# Editing a nanobody against a DUF4825 protein

The target is a DUF4825 domain-containing protein from Rossellomorea.

Target sequence: MKKMKRFALPLLLLLFAAGCSSYQDSEAKNVETLEYADLSGLEQTSLGDNSAVINTVTKLAGGEIPHKIEISSDVLQIKYDLAAYNEKNEKGSEYWYKPDKEQRNAALNSAILFTLVNNLNTVKISFIGETTKEYEFRREELANKLNTSFKSLDEKTYKKYKDAFAEN

Starting nanobody, numbered sequentially along the chain: QVQLQESGGGLVQSGGSLRLSCAASRNDVIFIERGWYRQAPGNQRELVASITLGGRTKYVDSVKGRFTISRDIAENTVYLQMNSLNPEDTAVYYCKGTIRDDFGNVSYWGKGTQVTVSS

Folding the sequences together gives this model.
Amino acid sequence: MKKMKRFALPLLLLLFAAGCSSYQDSEAKNVETLEYADLSGLEQTSLGDNSAVINTVTKLAGGEIPHKIEISSDVLQIKYDLAAYNEKNEKGSEYWYKPDKEQRNAALNSAILFTLVNNLNTVKISFIGETTKEYEFRREELANKLNTSFKSLDEKTYKKYKDAFAEN
Amino acid sequence: QVQLQESGGGLVQSGGSLRLSCAASRNDVIFIERGWYRQAPGNQRELVASITLGGRTKYVDSVKGRFTISRDIAENTVYLQMNSLNPEDTAVYYCKGTIRDDFGNVSYWGKGTQVTVSS
Repeated sequence: MKKMKRFALPLLLLLFAAGCSSYQDSEAKNVETLEYADLSGLEQTSLGDNSAVINTVTKLAGGEIPHKIEISSDVLQIKYDLAAYNEKNEKGSEYWYKPDKEQRNAALNSAILFTLVNNLNTVKISFIGETTKEYEFRREELANKLNTSFKSLDEKTYKKYKDAFAEN
Repeated sequence: QVQLQESGGGLVQSGGSLRLSCAASRNDVIFIERGWYRQAPGNQRELVASITLGGRTKYVDSVKGRFTISRDIAENTVYLQMNSLNPEDTAVYYCKGTIRDDFGNVSYWGKGTQVTVSS
């Protein structure tokens, strides 16, 4: 217990013992670890607002992974550079790459984007590693699968998305 | 889950022919569409030819009459027969296969094979 303020330090250590896993510092969030609170401050926007779309994408599952977006008509494409990320983050690869989680991460991100981004009808998500895999989601198809209209993002609608995608 | 492997690229003189193959790593995967794309230095990747599960084909105009896409369903392999090649056909050729999943489509890309057509 070191020095001065040592009794206050035990209380501080209890707080940091719970946080010693350092999730903020070491790992990209995925479909199982992304919580509604992580999406705080995101507001509805339009596909034409490039900086708001980028900000939204960066807060989603895998937002810590280097990525680029491309917008064309009513399509948003997100390209994740998994090779660059994995060179620096072994644990990120563990959470993100598992085949079952990759699709579910992409599906969760697409549902959130359809909810928050107006005039968005197709999300394409490319994962660039040794080879490239690309997921494509259509607003109407995903809305039907989730029985939702993608009208607003709140705790209830987020839980609905997460329940559909997080458990396997 | 599934990997795509291109083969058959190489160096060929103008007017010559090549046959590209793209084998899937599993025979039990059903693709709703298979295709060939190409990318020359300085250009974006472009569709060359595609074939749907039902057998419908598409070709980019610059290859119509010269290239033919075909498939072997039993070996889960797609081919591109390339005839009357010219230097403008020089590119890396990529195979793409698309499957339908519960939430959307998933596309797999091969690593590509180089085709070089000398004058």

All structures here are computed models, and the binding outcomes drawn from them are predictions rather than measurements.

## Trial 1

Problem: The starting design is the first baseline. Its CDR3 residue G104 only grazes target E136. What does G104->P do?

Solution: The edit is predicted to boost binding and enters the baseline. P104 rests against target Q103 and F137, and the pose shifts, with binder F103 trading target F165 for E141. Proline probably helps by adding nonpolar surface and stiffening the loop.

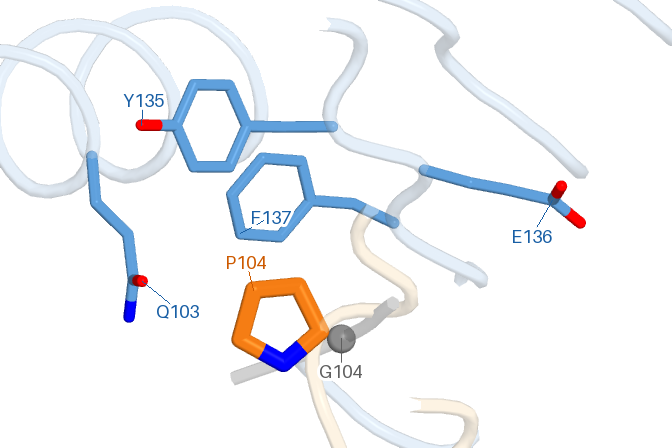
G104->P beside target Q103, Y135, E136 and F137, with the old side chain gray, the new one orange and target residues blue. Here and below, any dashes link polar atoms that lie close in one sampled model; the text counts only contacts that most of the models share.

## Trial 2

Problem: Binder R34, in CDR1, has no lasting contact with the target. Does R34->M matter?

Solution: It is predicted to be neutral, so the baseline stands. M34 does not engage the target either, which may be why removing the charge matters so little.

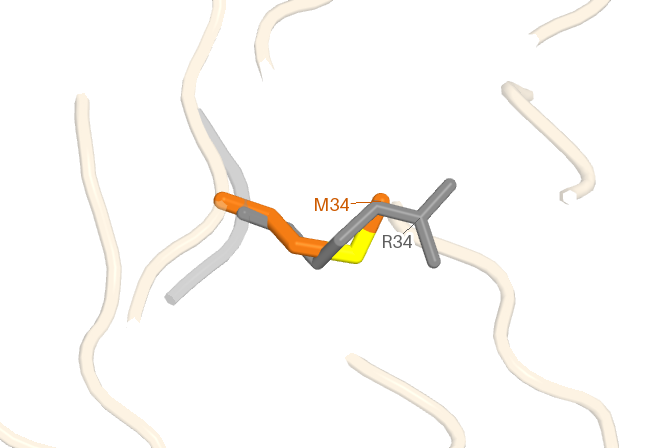
R34->M, with no target residue near enough to draw.

## Trial 3

Problem: In CDR3, D101 brushes target R138, and V106 lies against target K133 and Y135. Binder N105 and S107 form backbone-to-backbone hydrogen bonds with target E136 and E134, respectively. How do D101->N, N105->R, V106->L and S107->G fare together?

Solution: They bring a large predicted loss and are discarded. The nanobody adopts a different pose without either backbone pairing, and L106 meets target K145, L146 and A164. Losing the pairing with the target strand is a plausible cause, but this trial cannot single out an edit.

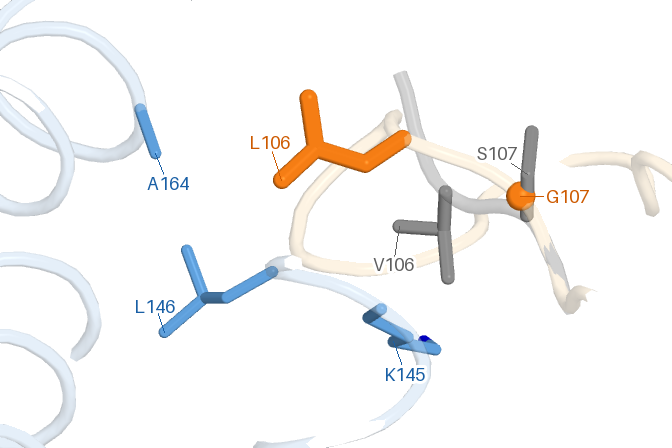
V106->L and S107->G near target K145, L146 and A164, with the old binder laid onto the new pose.

## Trial 4

Problem: Binder I99 belongs to CDR3 but makes no consistent target contact. What follows from I99->Q?

Solution: The variant underperforms in silico, and I99 stays. Q99 also finds no partner on the target, although binder F103 gains a backbone hydrogen bond to target Q103. The contacts do not explain the result.

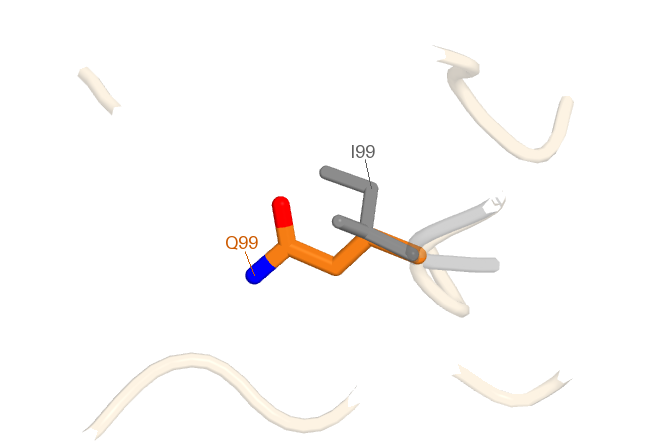
I99->Q, with no target residue close enough to show.

## Trial 5

Problem: Binder N105 pairs its backbone with that of target E136. Does changing the side chain, through N105->T, make a difference?

Solution: The result is a predicted gain, and T105 joins the baseline. The same backbone bond persists with no new contacts. One possibility is that beta-branched threonine favors the extended shape needed for strand pairing.

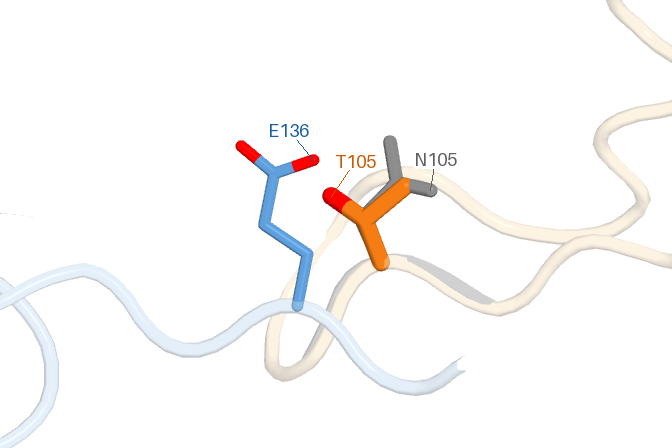
N105->T beside target E136.

## Trial 6

Problem: At the end of CDR3, Y108 leans on target T131 and K133. How does Y108->R compare?

Solution: It is predicted to be strongly deleterious and is dropped. R108 still lies against target K133, bringing positive charges together. The pose shifts, and binder Q1, Q44 and R100 lose hydrogen bonds to the target. Repulsion likely adds to the cost of removing the ring.

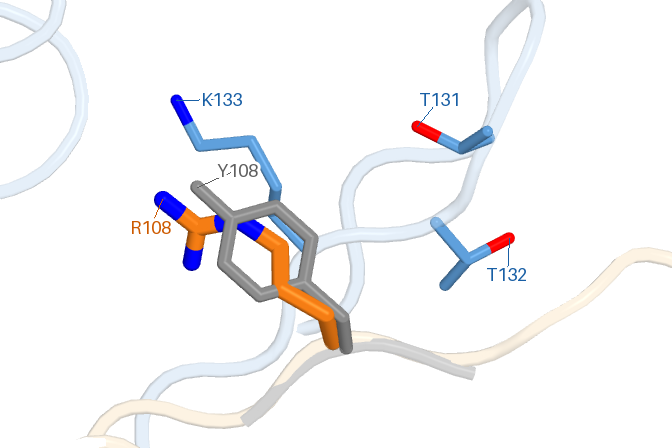
Y108->R beside target T131, T132 and K133.

## Trial 7

Problem: Binder F103, in CDR3, nestles among target F137, E141, L142 and K145. What happens with F103->K?

Solution: The edit is predicted to diminish binding sharply, so F103 remains. K103 holds no stable contact, and the nanobody sits in a different pose. The original patch, where a strand meets a helix, appears to need a hydrophobic partner for target F137 and L142.

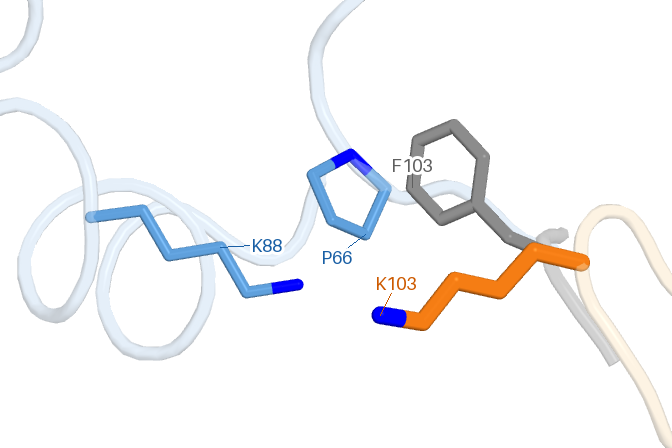
F103->K with target P66 and K88, the old binder being laid onto the new pose.

## Trial 8

Problem: Binder S107 bonds to target E134 backbone to backbone. What does S107->G do alone?

Solution: It underperforms badly in silico and is not kept. G107 retains the backbone bond, but contacts elsewhere rearrange: binder Y108 leaves target T131, for instance, while binder R100 swaps a hydrogen bond with target Q103 for a salt bridge with E141. Glycine may make the paired segment too flexible.

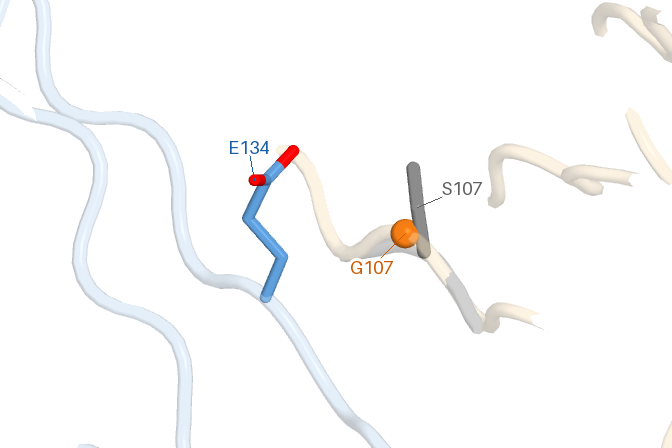
S107->G beside target E134.

## Trial 9

Problem: The baseline still has Y108 against target T131 and K133. What is the effect of Y108->Q?

Solution: A predicted loss leaves tyrosine in place. Q108 hydrogen-bonds to target T131 and the backbone of T132, but the ring's packing is gone. The new polar bonds apparently do not make up for it.

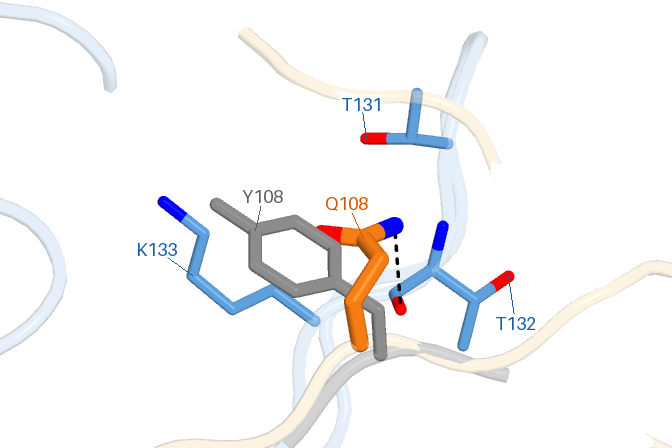
Y108->Q near target T131, T132 and K133.

## Trial 10

Problem: Binder R34 has no regular target partner, T105 and S107 pair with the backbone of target E136 and E134, and Y108 covers target T131 and K133. What comes of combining R34->M, T105->R, S107->Y and Y108->I?

Solution: The combination outperforms the baseline in silico, and all four edits carry forward. Both backbone pairings survive. R105 lies along target E136 and R138 and forms a salt bridge with E141, which may offset the like charge of R138. Y107 adds packing against target E134, I108 maintains it against T131 and K133, and M34 remains unengaged. Binder K96 loses its salt bridge to target E134. Broader side-chain coverage of the strand probably helps, though this trial isolates no edit.

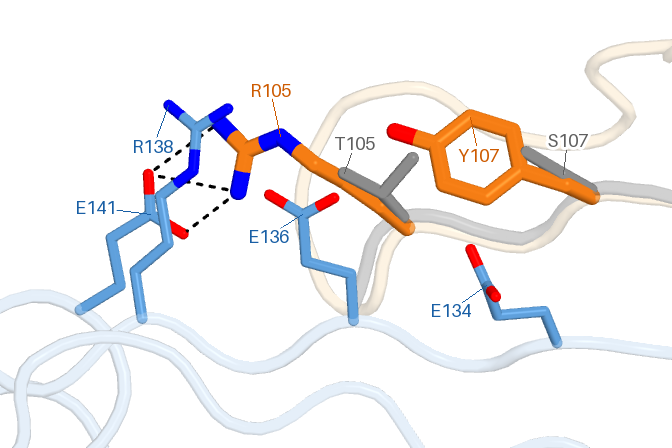
T105->R and S107->Y with target E134, E136, R138 and E141.

## Trial 11

Problem: Binder I108 now sits against target T131 and K133. How does I108->D fare?

Solution: It is predicted to be deleterious, so I108 is retained. D108 forms a salt bridge with target K133 but gives up the packing. Together with the arginine and glutamine results, this suggests that nonpolar bulk matters more here than polar partners.

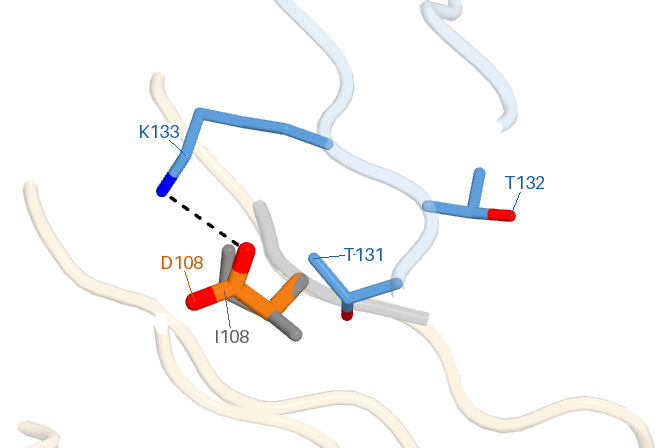
I108->D beside target T131, T132 and K133.

## Trial 12

Problem: Binder Y107 both pairs with and rests against target E134. What does the reversal Y107->S show?

Solution: Serine is predicted to diminish binding, and the baseline keeps Y107. The backbone bond holds and binder K96 regains its salt bridge to target E134, but the ring's contact disappears, as does the packing of binder R105 against target R138. Tyrosine thus seems to contribute in its own right, perhaps through both surface area and strand preference.

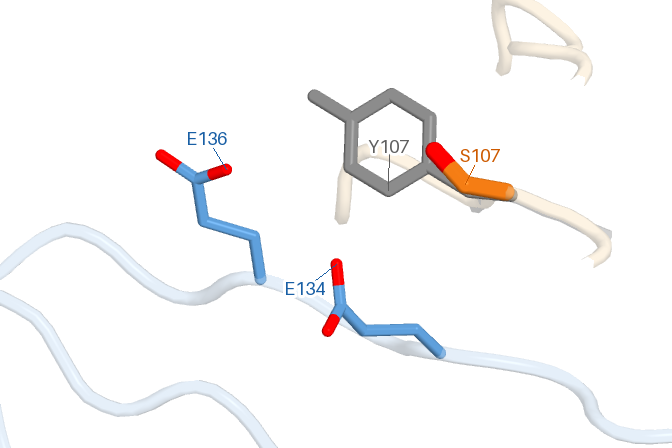
Y107->S near target E134 and E136.

## Trial 13

Problem: Binder F103 still contacts target F137, E141, L142 and K145. What does an acidic side chain, from F103->D, do here?

Solution: The predicted loss is large, and the edit is rejected. The variant cannot be placed reliably on the target, so its contacts are unknown. Since both charges fare poorly, the ring probably serves as a hydrophobic anchor.

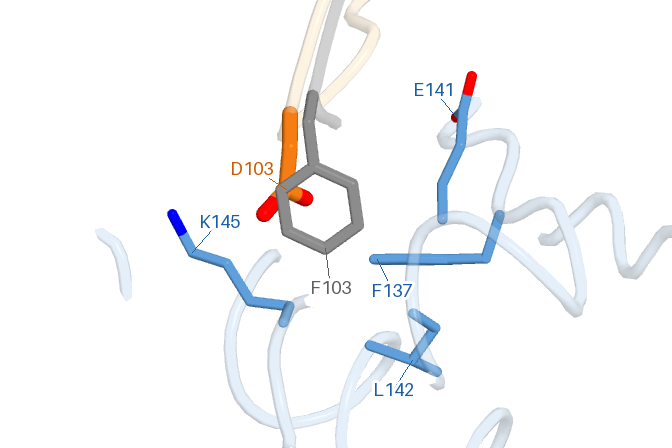
F103->D with target F137, E141, L142 and K145, the variant being laid onto the earlier design's pose.

## Trial 14

Problem: In CDR3, D102 only skims target E141. Does reversing its charge with D102->R change anything?

Solution: The variant performs about the same in silico and is not adopted. R102 finds no steady partner, and binder F103 loses contact with target E141. Position 102 seems too peripheral for its charge to count.

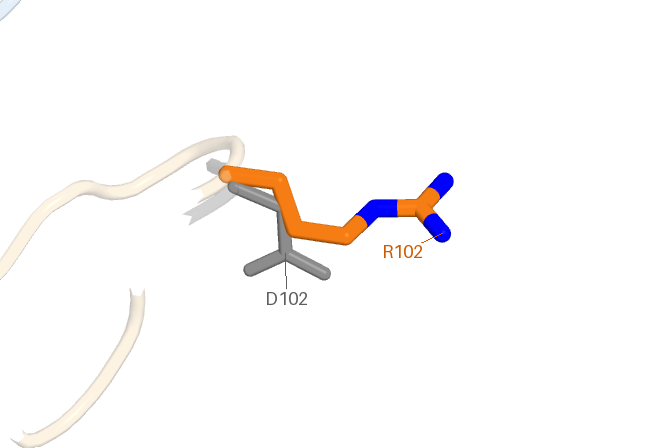
D102->R, with no target residue within drawing range.

## Trial 15

Problem: Binder D102 remains at the fringe of target E141. What about lengthening it with D102->E?

Solution: This edit is predicted to be neutral, leaving the baseline unchanged. E102 makes no persistent target contact, again suggesting a tolerant position.

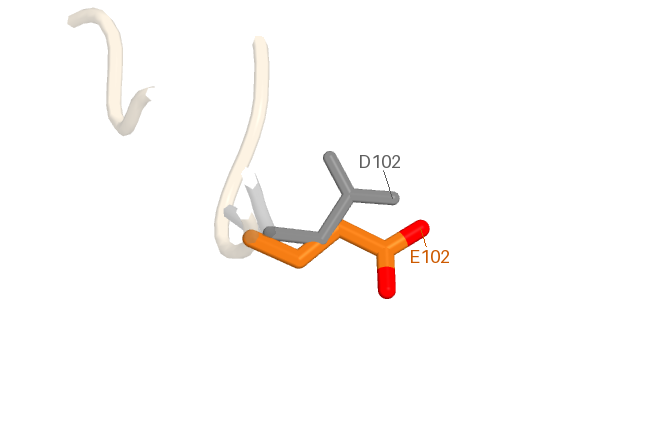
D102->E, with no target residue near enough to appear.

## What the target wants

The best design comes from trial 10 and far outperforms the start in silico. It carries R34->M, G104->P, N105->R (by way of threonine), S107->Y and Y108->I, and its interface is modeled with confidence.

Final sequence: QVQLQESGGGLVQSGGSLRLSCAASRNDVIFIEMGWYRQAPGNQRELVASITLGGRTKYVDSVKGRFTISRDIAENTVYLQMNSLNPEDTAVYYCKGTIRDDFPRVYIWGKGTQVTVSS

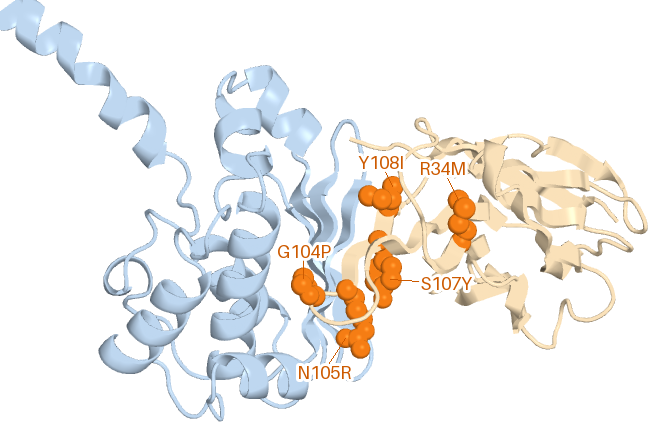
The final complex, with the target pale blue, the binder pale orange and side chains that differ from the start as orange spheres.

The predictions favor a binder that runs alongside the target strand, with binder positions 105, 107 and 109 pairing with the backbone of target E136, E134 and T132. Just before this stretch, they favor a hydrophobic ring at binder 103, against target F137 and L142, followed by proline at 104.

Along the binder's paired segment, threonine is preferred to asparagine at 105, and arginine reaches target E141 in the best combination, though its separate effect is untested. V106 covers target K133 and Y135 but is never edited alone. Position 107 does best with tyrosine, and 108 with a bulky, largely nonpolar residue such as tyrosine or isoleucine.

The predictions disfavor charge at binder 103, glycine at 107, glutamine at 99, and charged or strongly polar residues at 108, especially arginine beside target K133. Binder positions 34 and 102 appear indifferent to the edits tried.